A glutamine in a surface loop sat at the heart of this site, with both chains of an antibody Fv reaching in to hydrogen-bond to it. It belonged to our target, the sulfurtransferase complex subunit TusB from Shewanella. Every structure and binding effect I describe came from computation, not measurement.

Here was the target: MILHLIKDTPANSSALNTCLRYARKQTDSILLSGNAVNCLLQAEVLAHLADYKIYVSQEDVAARGLTRFLKQIEQVNYSEFVALSLKYDKVISW

And here was the starting design: VH: EVQLVESGGGLVQPGGSLRLSCAASGFTLSKYVMHWVRQAPGKGLEWVASISTKNDDTSYADSVKGRFTISADTSKNTAYLQMNSLRAEDTAVYYCARDRRPLFGTLGYNALLYWGQGTLVTVSS VL: DIQMTQSPSSLSASVGDRVTITCRASQSIGFFLAWYQQKPGSAPSLLIYSASKLQSGVPSRFSGSRSGTDFTLTISSLQPEDFATYYCQQMGLDFISTFGQGTKVEIK

Binder residues are labelled HC or LC, for heavy or light chain, and unlabelled residues are the target's. Numbering runs sequentially along each chain rather than following an antibody scheme.

That glutamine was Gln72, held by HC Asn110 and the backbone of LC Gly92. HC Phe104 lay along Gln72, Ile73 and Glu74, while HC Leu107 nestled among Leu49, Ala50, Ile54 and Ile73. LC Phe31 and LC Phe32 covered a helix at Ala47 and Leu46, and polar groups met Glu44, Asp51 and Lys71.

Round one paired HC threonine 106 to tryptophan with LC aspartate 94 to tyrosine, and for predicted binding this was severely detrimental. The original residues had rested against Asp51 and Phe69, respectively. The variant could not be placed reliably on the target, so crowding by the larger rings was only a guess.

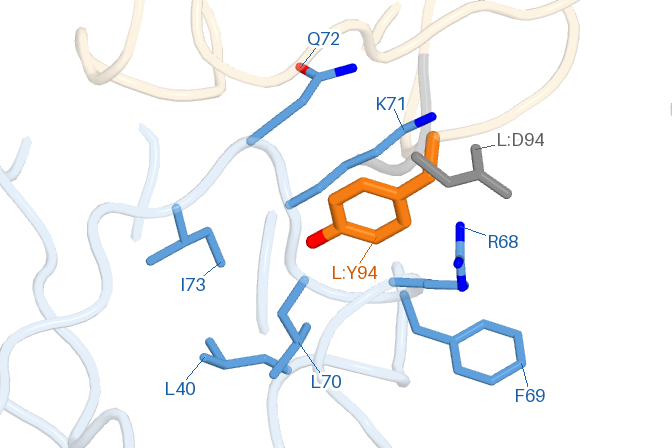
LC aspartate 94 to tyrosine near Arg68, Phe69 and Gln72, with the old side chain gray, the new one orange and target residues blue. Here and below, any dashes link polar atoms that lie close in one sampled model; the description keeps to bonds found in a majority of the models.

In round two, HC valine 33 to serine gave a complex likely no tighter or looser than before. Neither side chain kept in touch with the target from this CDR-H1 position. HC Arg101 picked up a hydrogen bond to the Gln72 backbone, without evident benefit.

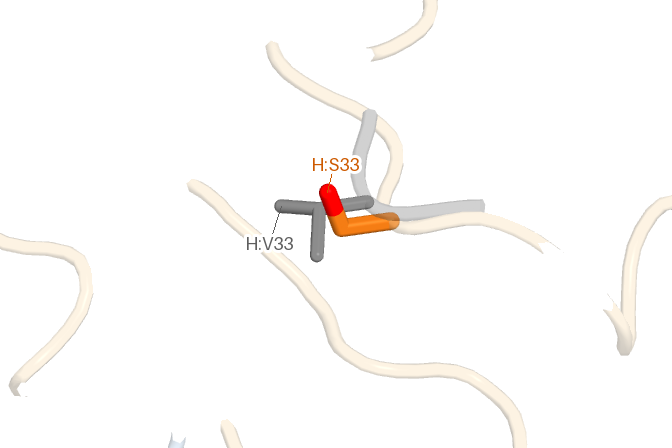
HC valine 33 to serine, with no target residue near enough to draw.

Round three combined LC glycine 30 to aspartate with LC lysine 53 to glutamine: one to drop, predicted to bind worse. LC Asp30 leaned on Ala43, LC Gln53 gave up a faint contact with Asp51, and the salt bridge from LC Arg66 to Glu44 disappeared. A new carboxylate near Glu44 may have been unwelcome. The starting design stayed in place.

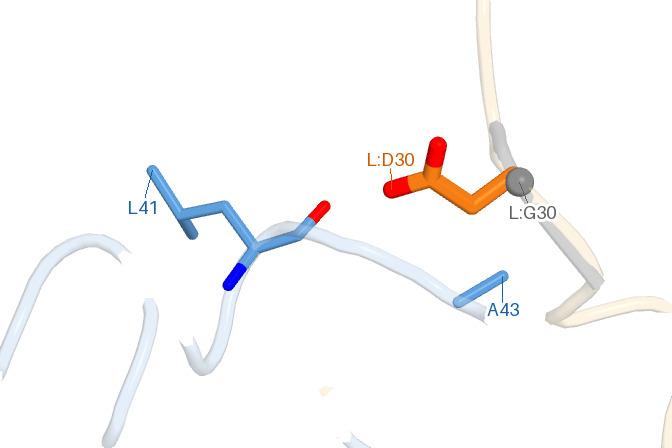
LC glycine 30 to aspartate near Leu41 and Ala43, with the old binder laid onto the new pose.

Carrying HC arginine 101 to glutamine and LC glycine 92 to leucine, the round four binder improved in predicted binding and became the best design so far. Neither residue at HC 101 engaged the target steadily, and LC Leu92, in CDR-L3, simply kept the backbone hydrogen bond to Gln72. The contacts left this gain unexplained.

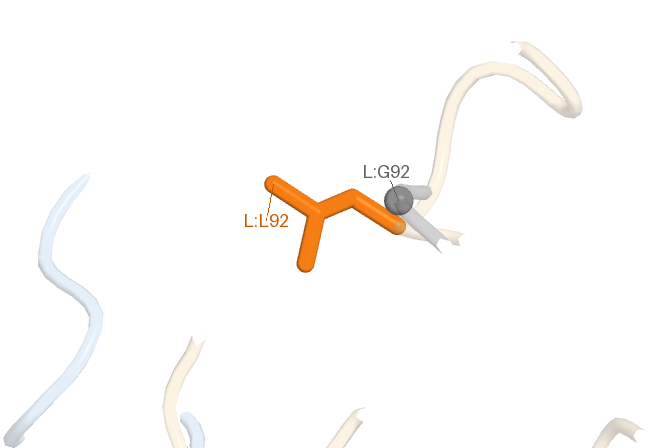
LC glycine 92 to leucine, with no target residue within drawing distance.

Round five tried HC phenylalanine 104 to tyrosine, which was neutral as far as computed binding went. Either ring lay along Gln72, Ile73 and Glu74, with the backbone bonded to Lys53, so the hydroxyl apparently added little. Although LC Lys53 gained a salt bridge to Asp51, the mutation was not kept.

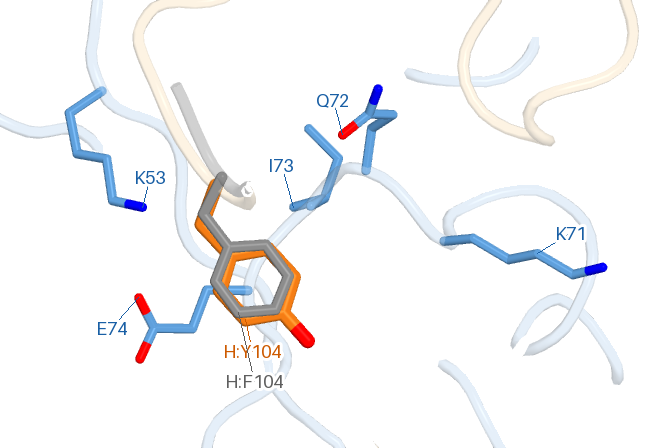
HC phenylalanine 104 to tyrosine beside Lys53, Gln72, Ile73 and Glu74.

With HC arginine 100 to asparagine and LC phenylalanine 95 to threonine, the round six complex was likely far looser. LC Phe95 had covered Lys71 and Gln72, which a short threonine might struggle to do, while HC Arg100 had no lasting target contact. No trustworthy arrangement emerged for the variant, and either mutation could have been responsible.

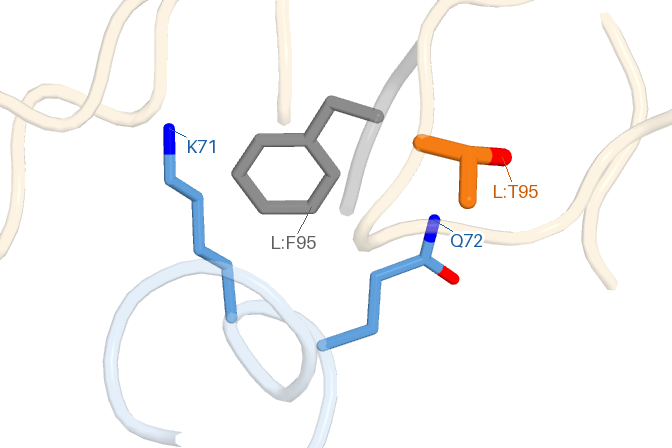
LC phenylalanine 95 to threonine near Lys71 and Gln72, with the variant laid onto the earlier design's pose.

Round seven brought HC phenylalanine 104 to aspartate and LC aspartate 94 to methionine: a discard, expected to bind far worse. The methionine still touched Phe69, but HC Asp104 retained only the backbone bond to Lys53. The binder shifted, and CDR-L3 lost backbone bonds to Lys71 and Gln72. I suspect that trading a broad ring for a negative charge near Glu74 contributed.

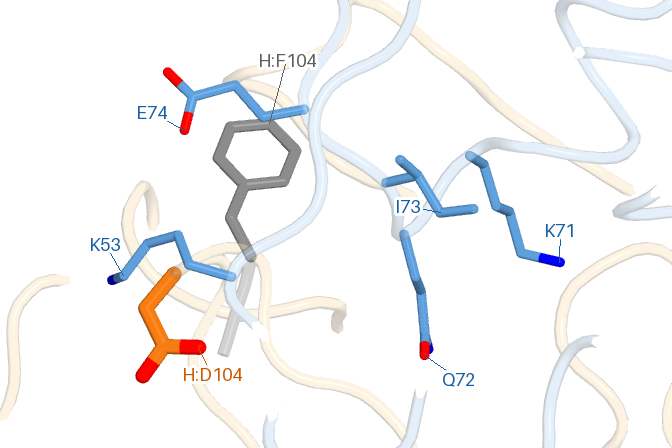
HC phenylalanine 104 to aspartate beside Lys53, Gln72, Ile73 and Glu74.

With LC phenylalanine 31 to isoleucine, in round eight, the binder improved in modelled binding. The ring had met only Ala47, whereas isoleucine reached Ala50 too. HC Leu107 exchanged Ile73 for Leu49 and formed backbone hydrogen bonds with Asp51 and Tyr52. A compact, branched side chain probably fitted these small helix residues better, letting CDR-H3 settle alongside. This mutation joined those from round four.

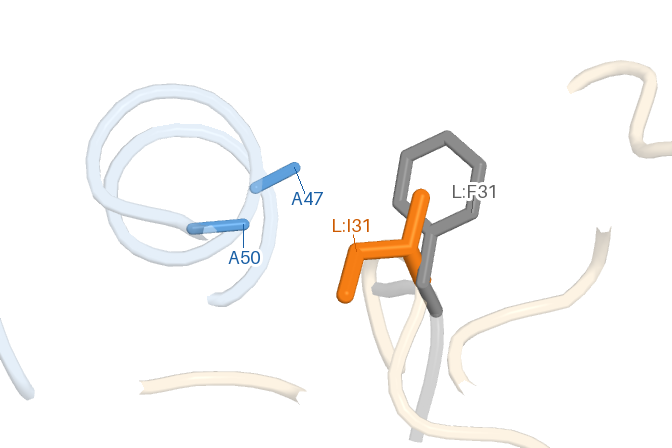
LC phenylalanine 31 to isoleucine beside Ala47 and Ala50.

Round nine coupled HC leucine 103 to alanine with LC phenylalanine 32 to tryptophan, and the predicted effect on binding was detrimental. Alanine lost a glancing contact with Lys71 and Gln72. Tryptophan extended from Leu46 onto Ala47, but LC Ile31 came off Ala50, so the larger ring may have displaced its neighbor.

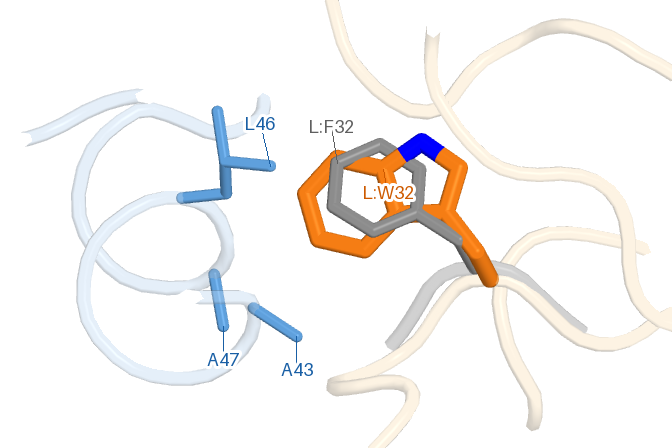
LC phenylalanine 32 to tryptophan beside Ala43, Leu46 and Ala47.

The round ten complex, bearing LC serine 28 to leucine, was likely about as tight as with the best design so far. A hydrogen bond to Glu44 gave way to packing against the same residue, apparently an even trade, and the serine stayed.

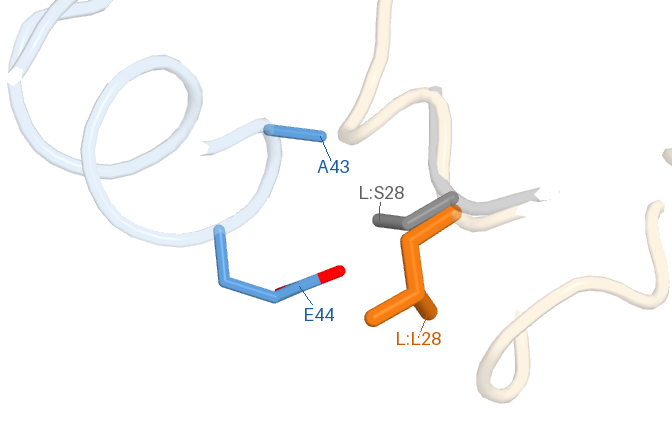
LC serine 28 to leucine beside Ala43 and Glu44.

Round eleven tested HC tyrosine 109 to phenylalanine with LC glycine 30 to tyrosine: dropped, with far weaker computed binding. Without its hydroxyl, the HC 109 ring still touched Asp51 but no longer hydrogen-bonded to it or to Gln26. LC Tyr30 spread over Ala43 and Ala47, while LC Ser28 lost its bond to Glu44. The added packing seemingly could not repay those polar losses.

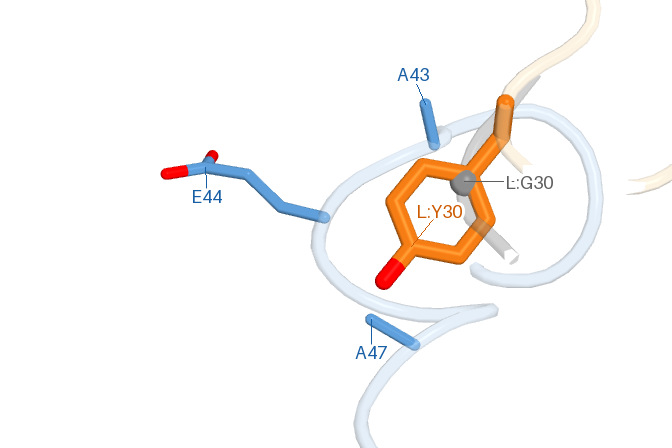
LC glycine 30 to tyrosine beside Ala43, Glu44 and Ala47.

Carrying HC phenylalanine 104 to tyrosine and LC aspartate 94 to glycine, the round twelve binder was predicted to bind better, and both mutations went forward. Tyrosine kept the old ring's contacts, while glycine left Phe69 and merely grazed Gln72. Elsewhere, HC Leu107 regained Ile73, LC Phe32 reached Ala47, and HC Gly108 bonded backbone to backbone with Ala50. Hydrogen bonds were lost from HC Thr58 and HC Ser59 to Lys71, and from HC Leu107 to Asp51. Since tyrosine alone had been neutral in an earlier design, glycine's flexibility may have allowed this resettling, though glycine was never tested separately.

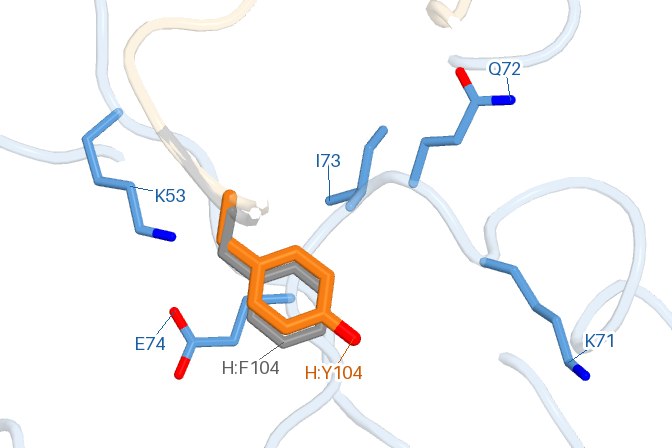
HC phenylalanine 104 to tyrosine, with Lys53 and the stretch from Lys71 to Glu74.

Round thirteen introduced HC threonine 106 to asparagine and LC phenylalanine 32 to isoleucine, a pair strongly detrimental to expected binding. Asparagine stayed against Asp51 and Tyr52 and even added a hydrogen bond to the Asp51 backbone. Isoleucine held Leu46 but lost Ala47. Poorer coverage of the helix may have mattered, but such modest changes hardly explained so large a fall.

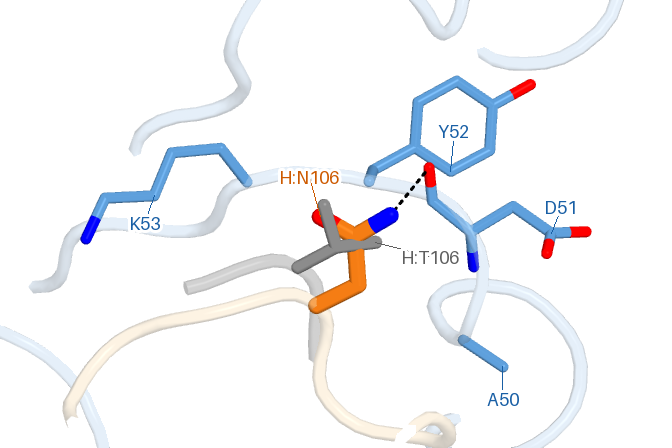
HC threonine 106 to asparagine beside Ala50, Asp51, Tyr52 and Lys53.

In round fourteen, reverting HC tyrosine 104 to phenylalanine and LC isoleucine 31 to phenylalanine likely made the complex much looser. The contacts at HC 104 were unchanged, but Ala50 lost its partners at LC 31, HC Leu107 and HC Gly108. Taken with round eight, that suggested the missing isoleucine as the main cause.

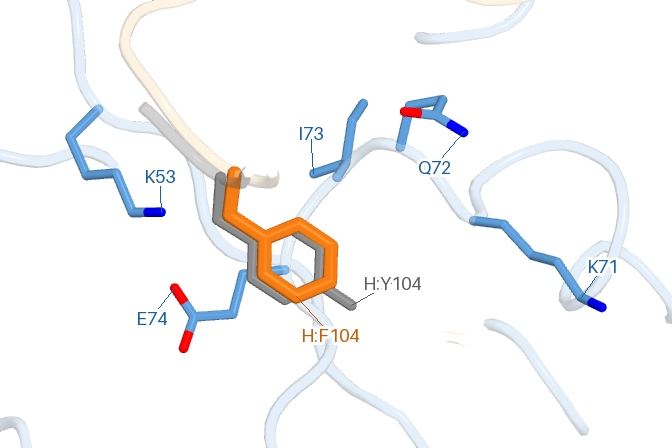
HC tyrosine 104 to phenylalanine beside Lys53, Gln72, Ile73 and Glu74.

Round fifteen changed only LC leucine 92 to glutamine: another to drop, predicted to bind far worse. By then the leucine rested on Ala43, whereas glutamine just brushed Gln72. The contacts gained elsewhere in round twelve vanished, and the older hydrogen bonds returned. I would infer that a nonpolar side chain here helped seat the binder against the helix.

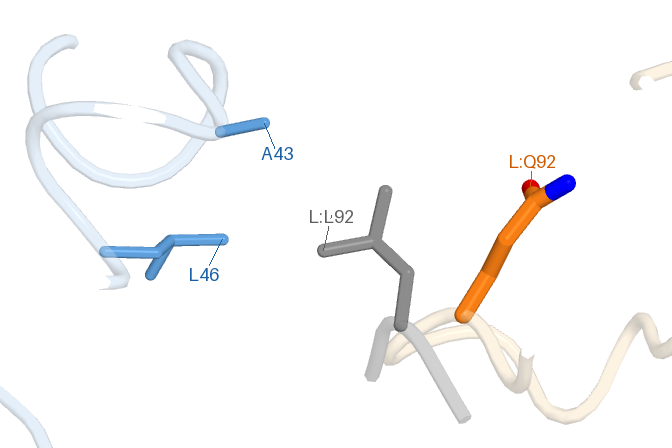
LC leucine 92 to glutamine near Ala43 and Leu46.

Bearing HC tyrosine 104 to leucine, the round sixteen binder was badly impaired in modelled binding. Leucine touched the same target residues, yet HC Leu107 lost Ile54 and its backbone bond with Tyr52, and HC Tyr109 stopped pressing against Asp51. Perhaps a flat aromatic ring was needed to brace the rest of CDR-H3.

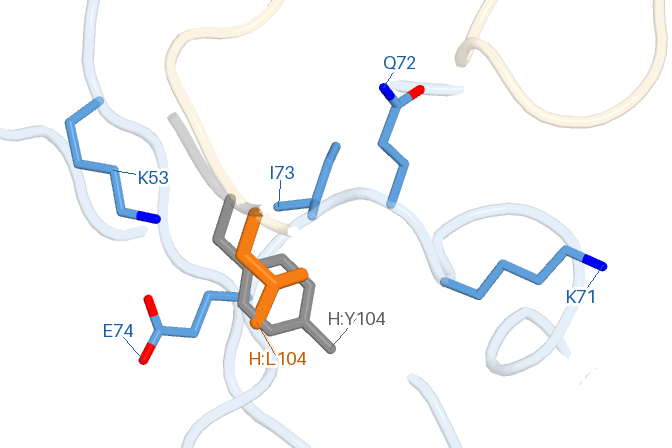
HC tyrosine 104 to leucine beside Lys53, Gln72, Ile73 and Glu74.

Round seventeen joined HC tyrosine 109 to histidine with LC leucine 93 to glutamine, and as far as predicted binding went, it was detrimental. Histidine preserved the hydrogen bond to Asp51 but not the packing. Where LC Leu93 had lain against Leu46 and Gln72, glutamine only skimmed the latter. Either loss of close fit could have counted.

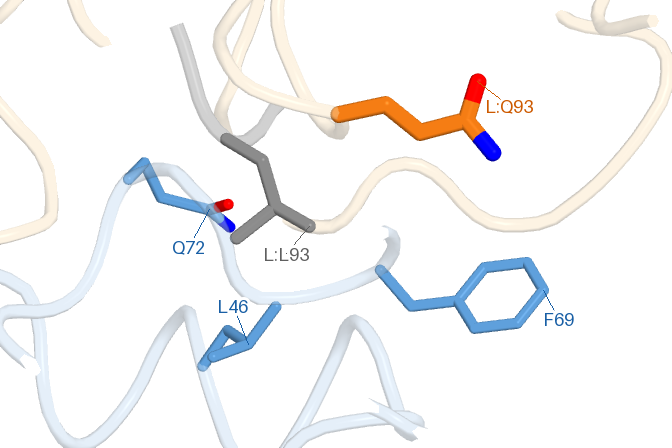
LC leucine 93 to glutamine near Leu46, Phe69 and Gln72.

That left the round twelve design as the best overall, with a confidently modelled interface and far better predicted binding than the start. It carried HC arginine 101 to glutamine, HC phenylalanine 104 to tyrosine, LC phenylalanine 31 to isoleucine, LC glycine 92 to leucine and LC aspartate 94 to glycine.

Here was its sequence: VH: EVQLVESGGGLVQPGGSLRLSCAASGFTLSKYVMHWVRQAPGKGLEWVASISTKNDDTSYADSVKGRFTISADTSKNTAYLQMNSLRAEDTAVYYCARDRQPLYGTLGYNALLYWGQGTLVTVSS VL: DIQMTQSPSSLSASVGDRVTITCRASQSIGIFLAWYQQKPGSAPSLLIYSASKLQSGVPSRFSGSRSGTDFTLTISSLQPEDFATYYCQQMLLGFISTFGQGTKVEIK

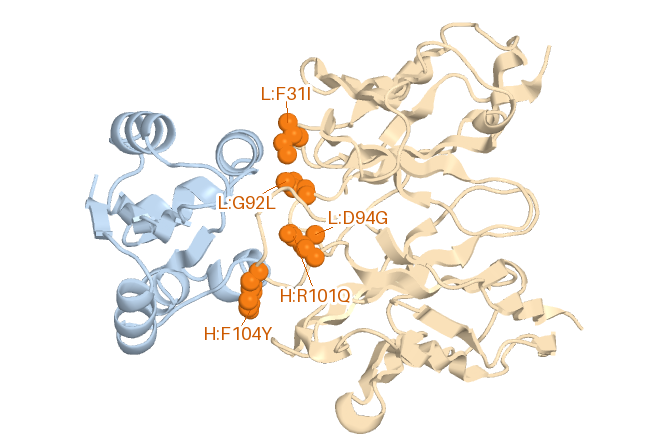
The whole final complex, with the target pale blue, the binder pale orange and side chains that differ from the start as orange spheres.

So what did this target want? Along the helix from Ala43 to Ala50, the predictions favored closely fitted nonpolar side chains: isoleucine at LC 31, phenylalanine at LC 32, and leucines at LC 92, LC 93 and HC 107. Across Gln72 to Glu74, they favored an aromatic ring at HC 104, with tyrosine there accompanied by glycine at LC 94. The acidic residues kept polar partners, HC Tyr109 and LC Lys53 for Asp51 and LC Arg66 for Glu44, although LC 28 tolerated leucine as well as serine.

The predictions argued most directly against phenylalanine at LC 31, glutamine at LC 92 and losing the ring at HC 104. More tentatively, because those mutations came in pairs, they favored keeping glycine at LC 30 and leaving LC Phe32, LC Phe95, HC Thr106 and HC Tyr109 alone.